Q: The target is a UBP-type domain-containing protein, possibly just one domain of it: MTQPRWRAEPVDGHQPVCTHQPGLPEPVSVAAATECEDCVREGTSWVHLRRCLACQHVGCCDSSPQRHATSHWQAATHPVVASAEPGERWAWCYADEVLLVPAS

The starting binder is a nanobody: QVQLQESGGGLVQAGGSLRLSCTTSGFTSKFINTSWFRQAPGEEREFVGAIDWIDGGTDYADSVKGRFTISRDNAKNTFYLQMNSLKTEDTAVYYCARLYFTRGGPDEYVWGQGTQVTVSS

The predicted pose of the binder on its target:
């Protein structure tokens, strides 16, 4: 398949509807993400890392004090973020509140 | 409220085997990742391995690769850590953790209380 894709998974039994799946890059393992660039610039810390699937920005998760991945979504309107943590192969659509996983 | 309970720890001679269990209760939402961690006295918590809920893909720390295997029994809502060829340096408290969905996305880990594994020479 020249363009593998993501599929939506239900959250809390809701029917999965995501309008932001077209154009997403292939699912990737992001073992190389080592820092939140905004945290480094600001001198703050992160708990988990997230990678924006529109522009590859790496931000910190919502358990982190600054929540840079959510701030990036709000500022740039890039609705889909993938986990950049080892052993994790999921993405999240902030706009539709939908979990995305590799289709196959 | 989701709760995890580890079991199966104990004292074992080096070269032996143990199987740890992690059972989830009070949960109706989908978990997307189950991980095992361990912590020896005076050390930071160390990643041991993980299993992806979607297709069962696994990842292991180099220190345990080839000796430890993660598996699941969906009917019992239970995950296992099979530990073979145990070494004294495997002595630690072992924790399971599961990642589940929240309003802000899959960003919540639930941790068990831990189970002690002691490997004697």
């Amino acid at each position: 398949m020249t363009q593998p894709r993501w599929r939506a998974e239900p959250v809390d039994g809701h029917q999965p509807v995501c309008t932001h799946q077209p154009g997403l890059p292939e699912p990737v393992s992001v073992a190389a993400a080592t820092e939140c660039e905004d945290c480094v610039r600001e001198g703050t810390s992160w708990v988990h890392l997230r990678r924006c699937l529109a522009c590859q920005h790496v931000g910190c998760c919502d358990s982190s004090p600054q929540r840079h991945a959510t701030s990036h979504w709000q500022a740039a309107t890039h609705p889909v973020v993938a986990s950049a943590e080892p052993g994790e192969r999921w993405a999240w659509c902030y706009a539709d509140e939908v979990l995305l996983v590799p289709a196959s | 409220q989701v709760q995890l309970q580890e079991s199966g720890g104990g004292l074992v001679q080096a070269g032996g085997s143990l199987r740890l269990s992690c059972t989830t209760s009070g949960f109706t939402s989908k978990f997307i990742n189950t991980s095992w961690f361990r912590q020896a006295p005076g050390e930071e918590r160390e990643f041991v391995g993980a299993i992806d809920w979607i297709d069962g893909g696994t990842d292991y720390a180099d220190s345990v690769k080839g000796r430890f295997t993660i598996s699941r029994d969906n009917a019992k809502n239970t995950f296992y850590l099979q530990m073979n060829s145990l070494k004294t340096e495997d002595t630690a408290v072992y924790y399971c953790a599961r990642l589940y969905f929240t309003r802000g996305g899959p960003d919540e880990y639930v941790w068990g209380q831990g189970t002690q594994v002691t490997v004697s020479s």

Where do they meet?

A: Structures and outcomes alike are computed, not measured by experiment. Numbering is sequential along each chain, not an antibody scheme. The target's strands offer hydrophobic Trp92, Leu99 and Val101, joined by Val11 and Trp90 from loops. The site's polar residues include Glu9, His48, Arg50, Asp62, Ser63, Glu88 and Arg89. All three of the nanobody's binding loops, CDR1 to CDR3, make contact.

Q: Does D59H reduce how well the binder holds onto the target?

A: Yes, the predicted hold is greatly reduced. Binder Asp59, in CDR2, only grazes target Gly87, yet the mutant has no reliable placement on the target. Histidine is bulkier and lacks the negative charge, but so slight a contact doesn't explain the loss.

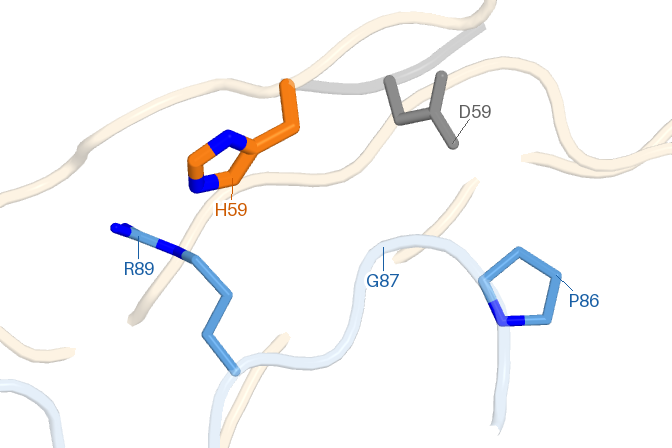
D59H with target Pro86, Gly87 and Arg89, the old side chain in gray, the new one in orange and target residues in blue. Dashes in these pictures mark polar contacts in a single prediction; some don't hold up in repeat predictions, and the text doesn't count them.

Q: Would you expect P106L to loosen the hold?

A: Yes, it is expected to loosen. Binder Pro106, in CDR3, rests against target Trp90, Trp92 and Leu99. Leucine is hydrophobic too, but gives no convincing bound arrangement, which suggests that proline's compact ring or its restraint on the backbone matters.

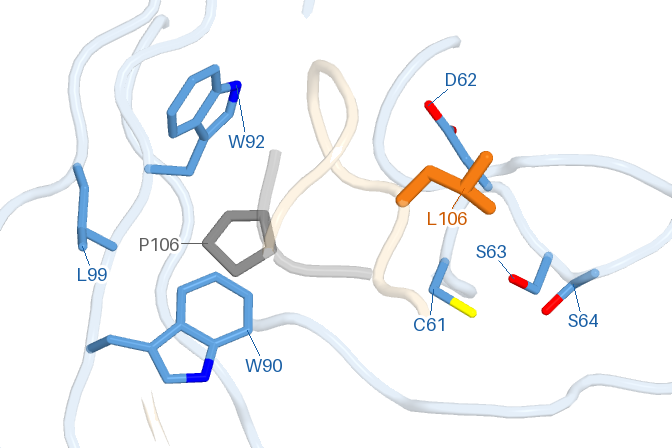
P106L laid onto the earlier design's pose, with target residues including Trp90, Trp92 and Leu99.

Q: Assume D107I is introduced. Is binding predicted to drop?

A: Yes, it's predicted to drop. Binder Asp107, in CDR3, forms a salt bridge with target Arg50, touches Cys61 and hydrogen-bonds with Ser63 and the backbone of Asp62. Isoleucine trades all this for contact with target Trp90, apparently a poor substitute for a polar network.

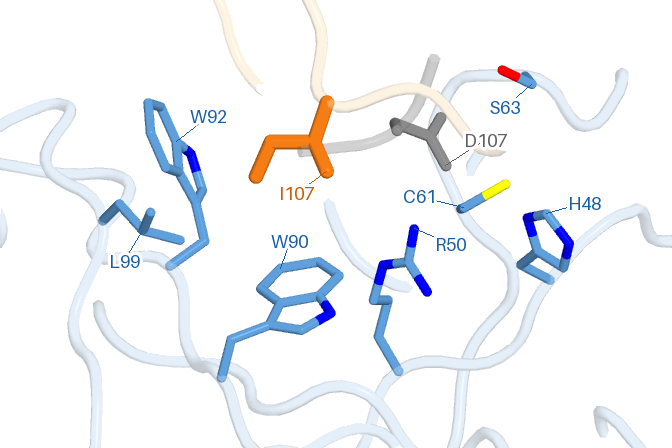
D107I with target residues including Arg50, Cys61, Ser63 and Trp90.

Q: Does F101Y reduce the hold?

A: No, the predicted hold is about the same. Binder Phe101, in CDR3, lies against target Val11 and Leu99. Tyrosine keeps only the latter contact, but its aromatic ring seems to serve. The change isn't kept, so the baseline, the best design so far, is still the starting sequence.

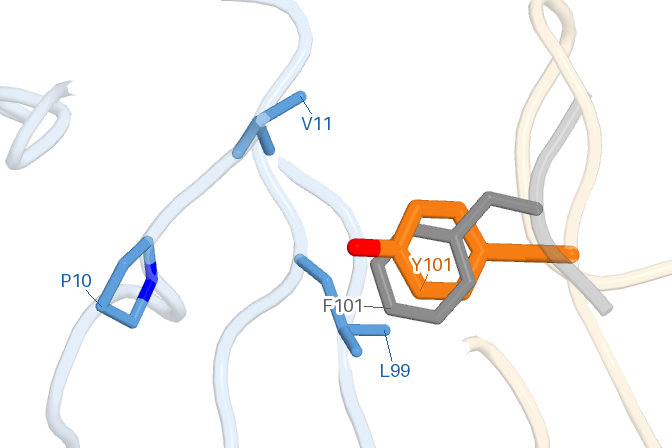
F101Y with target Pro10, Val11 and Leu99.

Q: Would you expect L99G to loosen the binder's grip?

A: Yes, the modelled grip loosens. The binder's own Leu99, in CDR3, leans on target Trp90, and the mutant cannot be placed with confidence. Glycine removes the side chain and makes the backbone more flexible, and either could contribute.

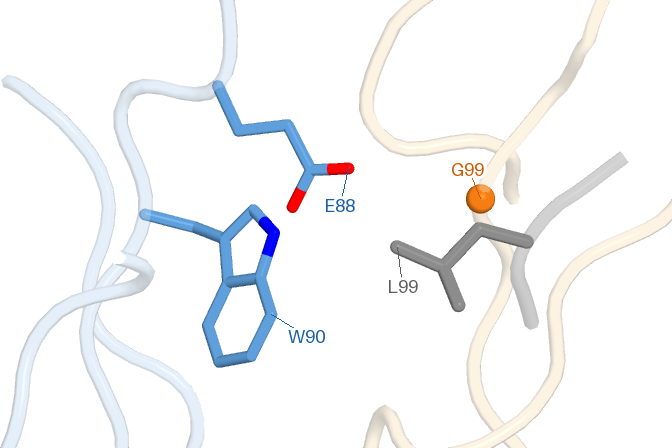
L99G with target Glu88 and Trp90.

Q: Suppose Y109G is made. Is binding predicted to fall?

A: Yes, it's predicted to fall sharply. Binder Tyr109, in CDR3, sits against target His48 and hydrogen-bonds to Glu88. Glycine has no side chain for either job, which may be why no dependable complex emerges.

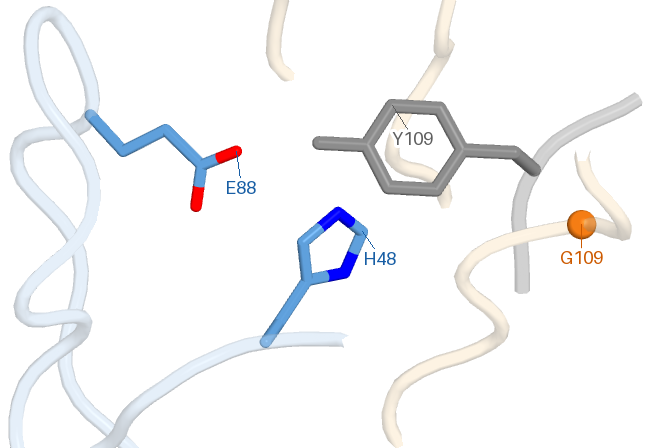
Y109G with target His48 and Glu88.

Q: Does F101S weaken the hold on the target?

A: Yes, the computed hold is far weaker, and the mutant's position is uncertain. Serine is small and polar, ill suited to covering target Val11 and Leu99 as phenylalanine does. Since tyrosine is tolerated, the missing ring is a likelier cause than the added hydroxyl.

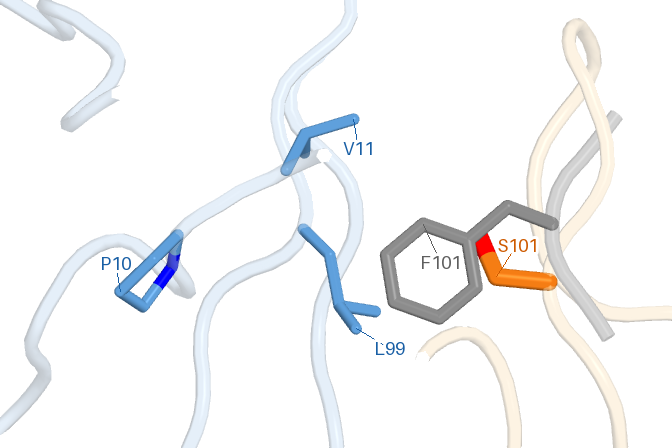
F101S with target Pro10, Val11 and Leu99.

Q: Would you expect D55E to loosen the hold?

A: No, the expected hold is essentially unchanged. Binder Asp55, in CDR2, makes a salt bridge with target Arg89. The longer glutamate gives that up and merely brushes target Pro102, Ala103 and Ser104. Elsewhere, binder Phe101 gains contact with target Trp92, while binder Asp107 leaves target Cys61. This salt bridge looks dispensable, but the baseline stays.

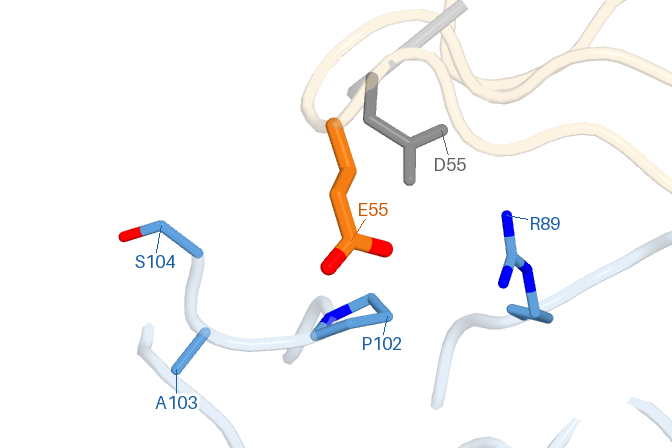
D55E with target Arg89, Pro102, Ala103 and Ser104.

Q: Assume D52L is introduced. Does predicted binding drop?

A: Yes, it's predicted to drop steeply. Binder Asp52, also in CDR2, pairs with the same target Arg89. Leucine offers no charge, and the mutant has no trustworthy fit. Asp52 may be the more important partner, though the comparison is uneven because D55E preserves the charge.

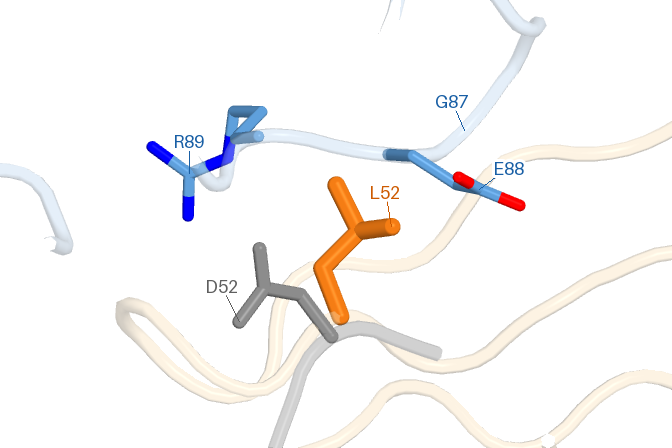
D52L laid onto the earlier design's pose, with target Gly87, Glu88 and Arg89.

Q: Does P106V reduce the binder's hold?

A: Yes, the predicted hold is reduced. Valine is closer to proline in size than leucine is, yet it too leaves the binding arrangement unresolved. Fitting against target Trp90, Trp92 and Leu99 seems to take more than a small hydrophobic side chain.

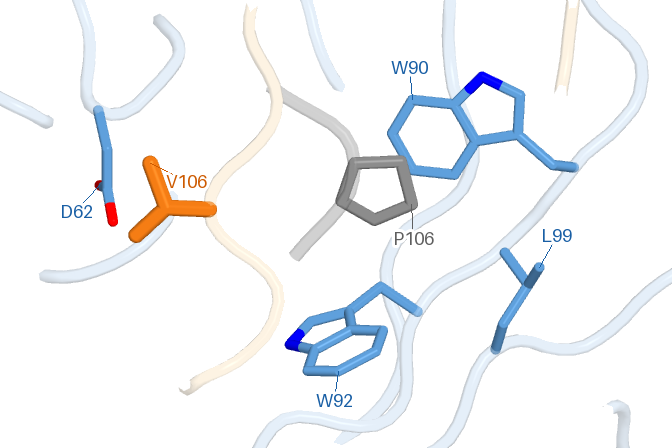
P106V laid onto the earlier design's pose, with target Asp62, Trp90, Trp92 and Leu99.

Q: Would you expect Y109I to loosen the grip?

A: Yes, the modelled grip is much looser, with no reliable placement. Isoleucine supplies bulk that glycine lacks, but it has neither tyrosine's flat ring for target His48 nor its hydroxyl for Glu88. Hydrophobic bulk alone appears insufficient.

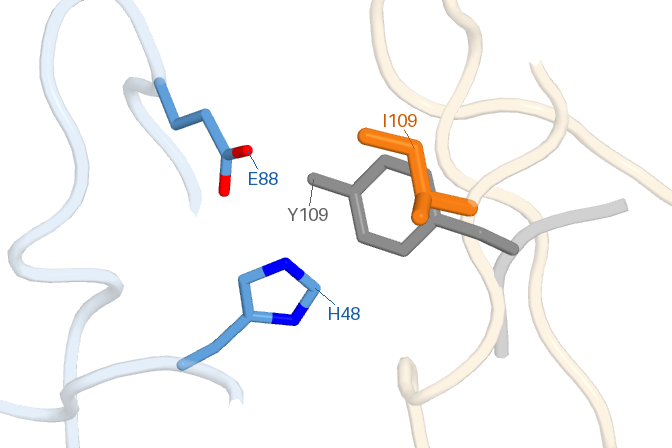
Y109I with target His48 and Glu88.

Q: With R103E, is binding predicted to drop?

A: Yes, a drop is predicted. Binder Arg103, in CDR3, only skims target Trp92, and the mutant has no clear bound position. Reversing the charge could be unfavorable near the target's acidic residues, but the contacts don't establish a cause.

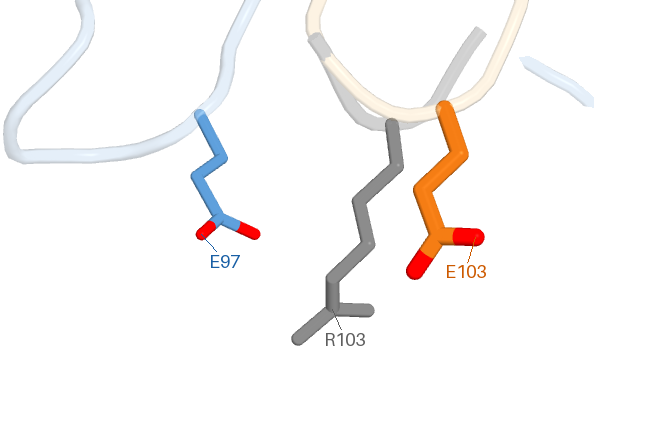
R103E with target Glu97.

Q: Does Y109F reduce how well the binder holds on?

A: Yes, the predicted hold is greatly reduced, and no convincing complex forms. Phenylalanine retains the ring that meets target His48 and lacks only the hydroxyl that bonds to Glu88. That points to a need for a hydrogen-bonding group here.

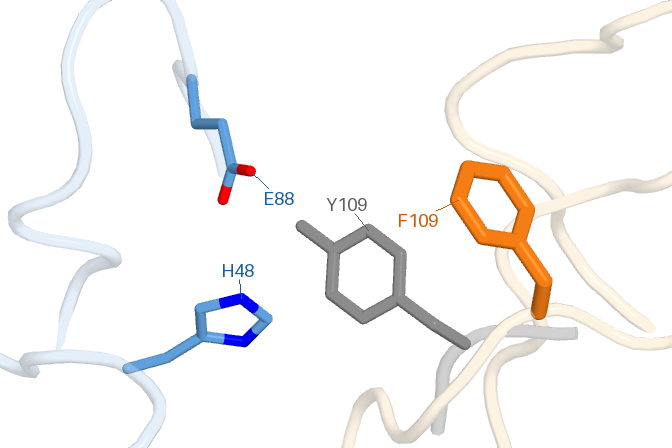
Y109F with target His48 and Glu88.

Q: Would you expect G105P to loosen the hold?

A: No, it is expected to tighten greatly. Binder Gly105, in CDR3, hardly reaches target Trp92, whereas proline settles against it. Binder Pro106 gives up its own contact with that tryptophan, and binder Asp107 gains a hydrogen bond to target His48. Proline rings sit well on aromatic faces, and this one may also stiffen the loop in a useful shape. This mutant becomes the baseline.

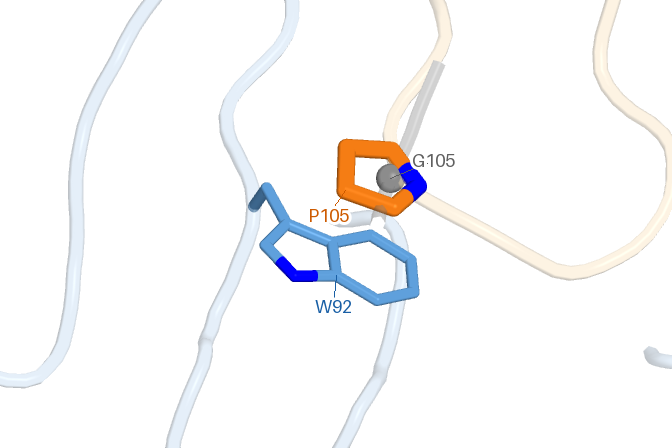
G105P with target Trp92.

Q: Assume P106I is added to that baseline. Is binding predicted to drop?

A: Yes, it's predicted to drop a long way. In this baseline, binder Pro106 contacts target Trp90 and Leu99, and its backbone hydrogen-bonds to Arg50. Isoleucine lies against target Asp62 instead, while binder Asp107 loses its contact with target Cys61 and hydrogen bonds to Ser63. Binder Asn33, Leu99 and Phe101 gain contacts with target Gly87, Glu88 and Trp92 respectively, without making up the difference. As with leucine and valine, proline's shape is probably what is missed.

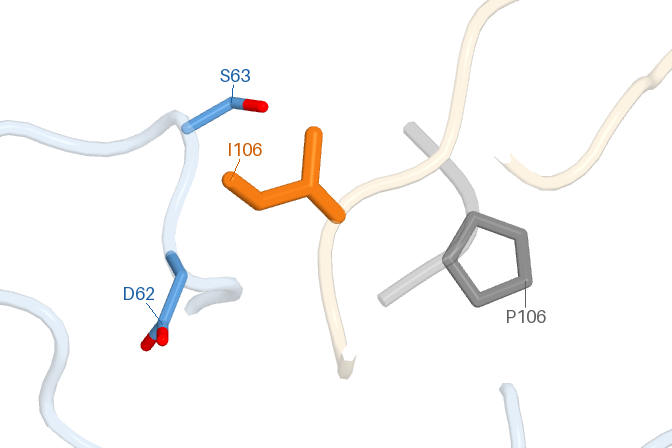
P106I with target Asp62 and Ser63, the old binder laid onto the new pose.

Q: Does Y109E reduce the baseline's hold?

A: No, the predicted hold becomes firmer. Tyrosine touches target His48 and Glu88 and hydrogen-bonds to the latter. Glutamate stays against His48 and bonds to it instead, despite bringing a like charge close to Glu88. This fits the idea that the position needs a hydrogen-bonding side chain, although glycine, isoleucine and phenylalanine are judged without G105P.

Shifts elsewhere may contribute. Binder Asn33 bonds to the backbone of target Gly87, and binder Trp53 bonds to target Glu9 and touches target Leu99, while binder Asp107 loses hydrogen bonds to target His48 and Ser63. The baseline is now G105P+Y109E.

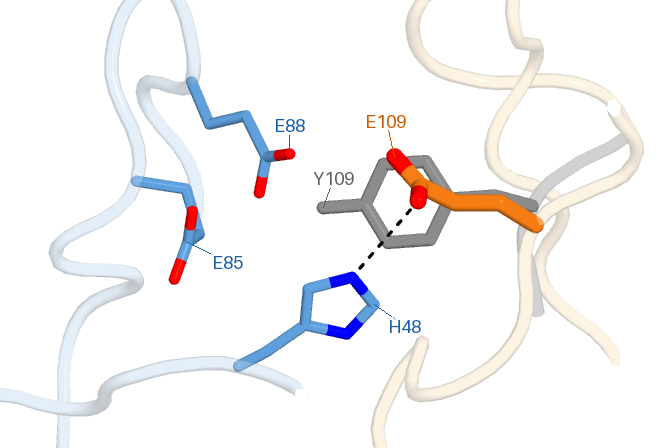
Y109E with target His48, Glu85 and Glu88.

Q: Would you expect D107E to loosen that hold?

A: No, the computed hold stays about level. Both acids touch target Cys61 and Asp62 and sit near the latter's negative charge. Glutamate loses the salt bridge to target Arg50 and the bond from its own backbone to Ser63, but hydrogen-bonds to the Ser63 side chain and the backbone of Asp62 and Ser63. The exchange seems even, and the change isn't kept.

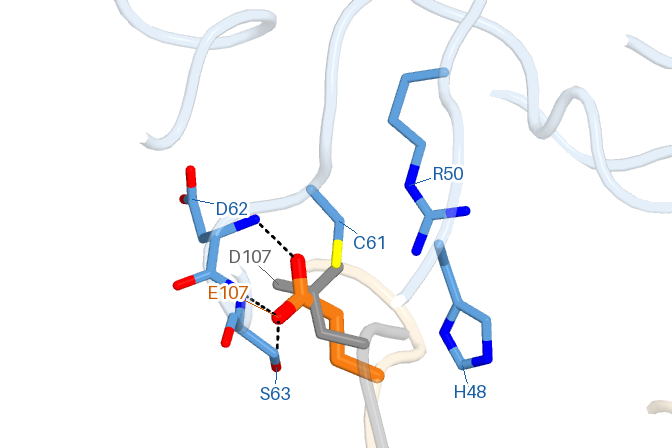
D107E with target His48, Arg50, Cys61, Asp62 and Ser63.

Q: Which design comes out best overall?

A: G105P+Y109E, which has a confidently modelled interface and is predicted to bind far better than the start: QVQLQESGGGLVQAGGSLRLSCTTSGFTSKFINTSWFRQAPGEEREFVGAIDWIDGGTDYADSVKGRFTISRDNAKNTFYLQMNSLKTEDTAVYYCARLYFTRGPPDEEVWGQGTQVTVSS

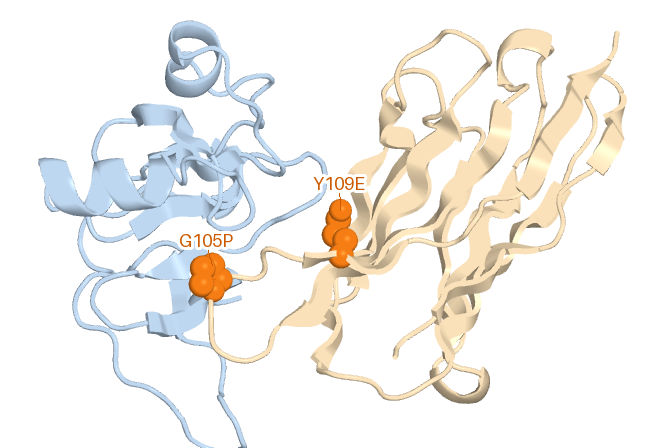
The whole final complex, with the target pale blue, the binder pale orange and the side chains from G105P+Y109E as orange spheres.

Q: What does this target want from a binder?

A: The predictions favor a CDR3 that covers the hydrophobic patch: proline at 105 on target Trp92, proline at 106 on target Trp90 and Leu99, leucine at 99 on target Trp90, and an aromatic ring at 101 against target Leu99.

Around that, they favor polar partners: aspartate at binder 52 for target Arg89, either acid at 107 for the target loop from Cys61 to Ser63, and a hydrogen-bonding side chain at 109, with glutamate on target His48 preferred alongside Pro105. Binder 55 accepts either acid. Binder Lys30 and Trp53 both engage target Glu9, though no mutant tests their importance.

The predictions argue against replacing binder Pro106 with leucine, valine or isoleucine, stripping the bulk from 99 or 101, and putting nonpolar residues at 52, 107 or 109. They also disfavor D59H and R103E, so a residue that scarcely meets the target is not necessarily free to change.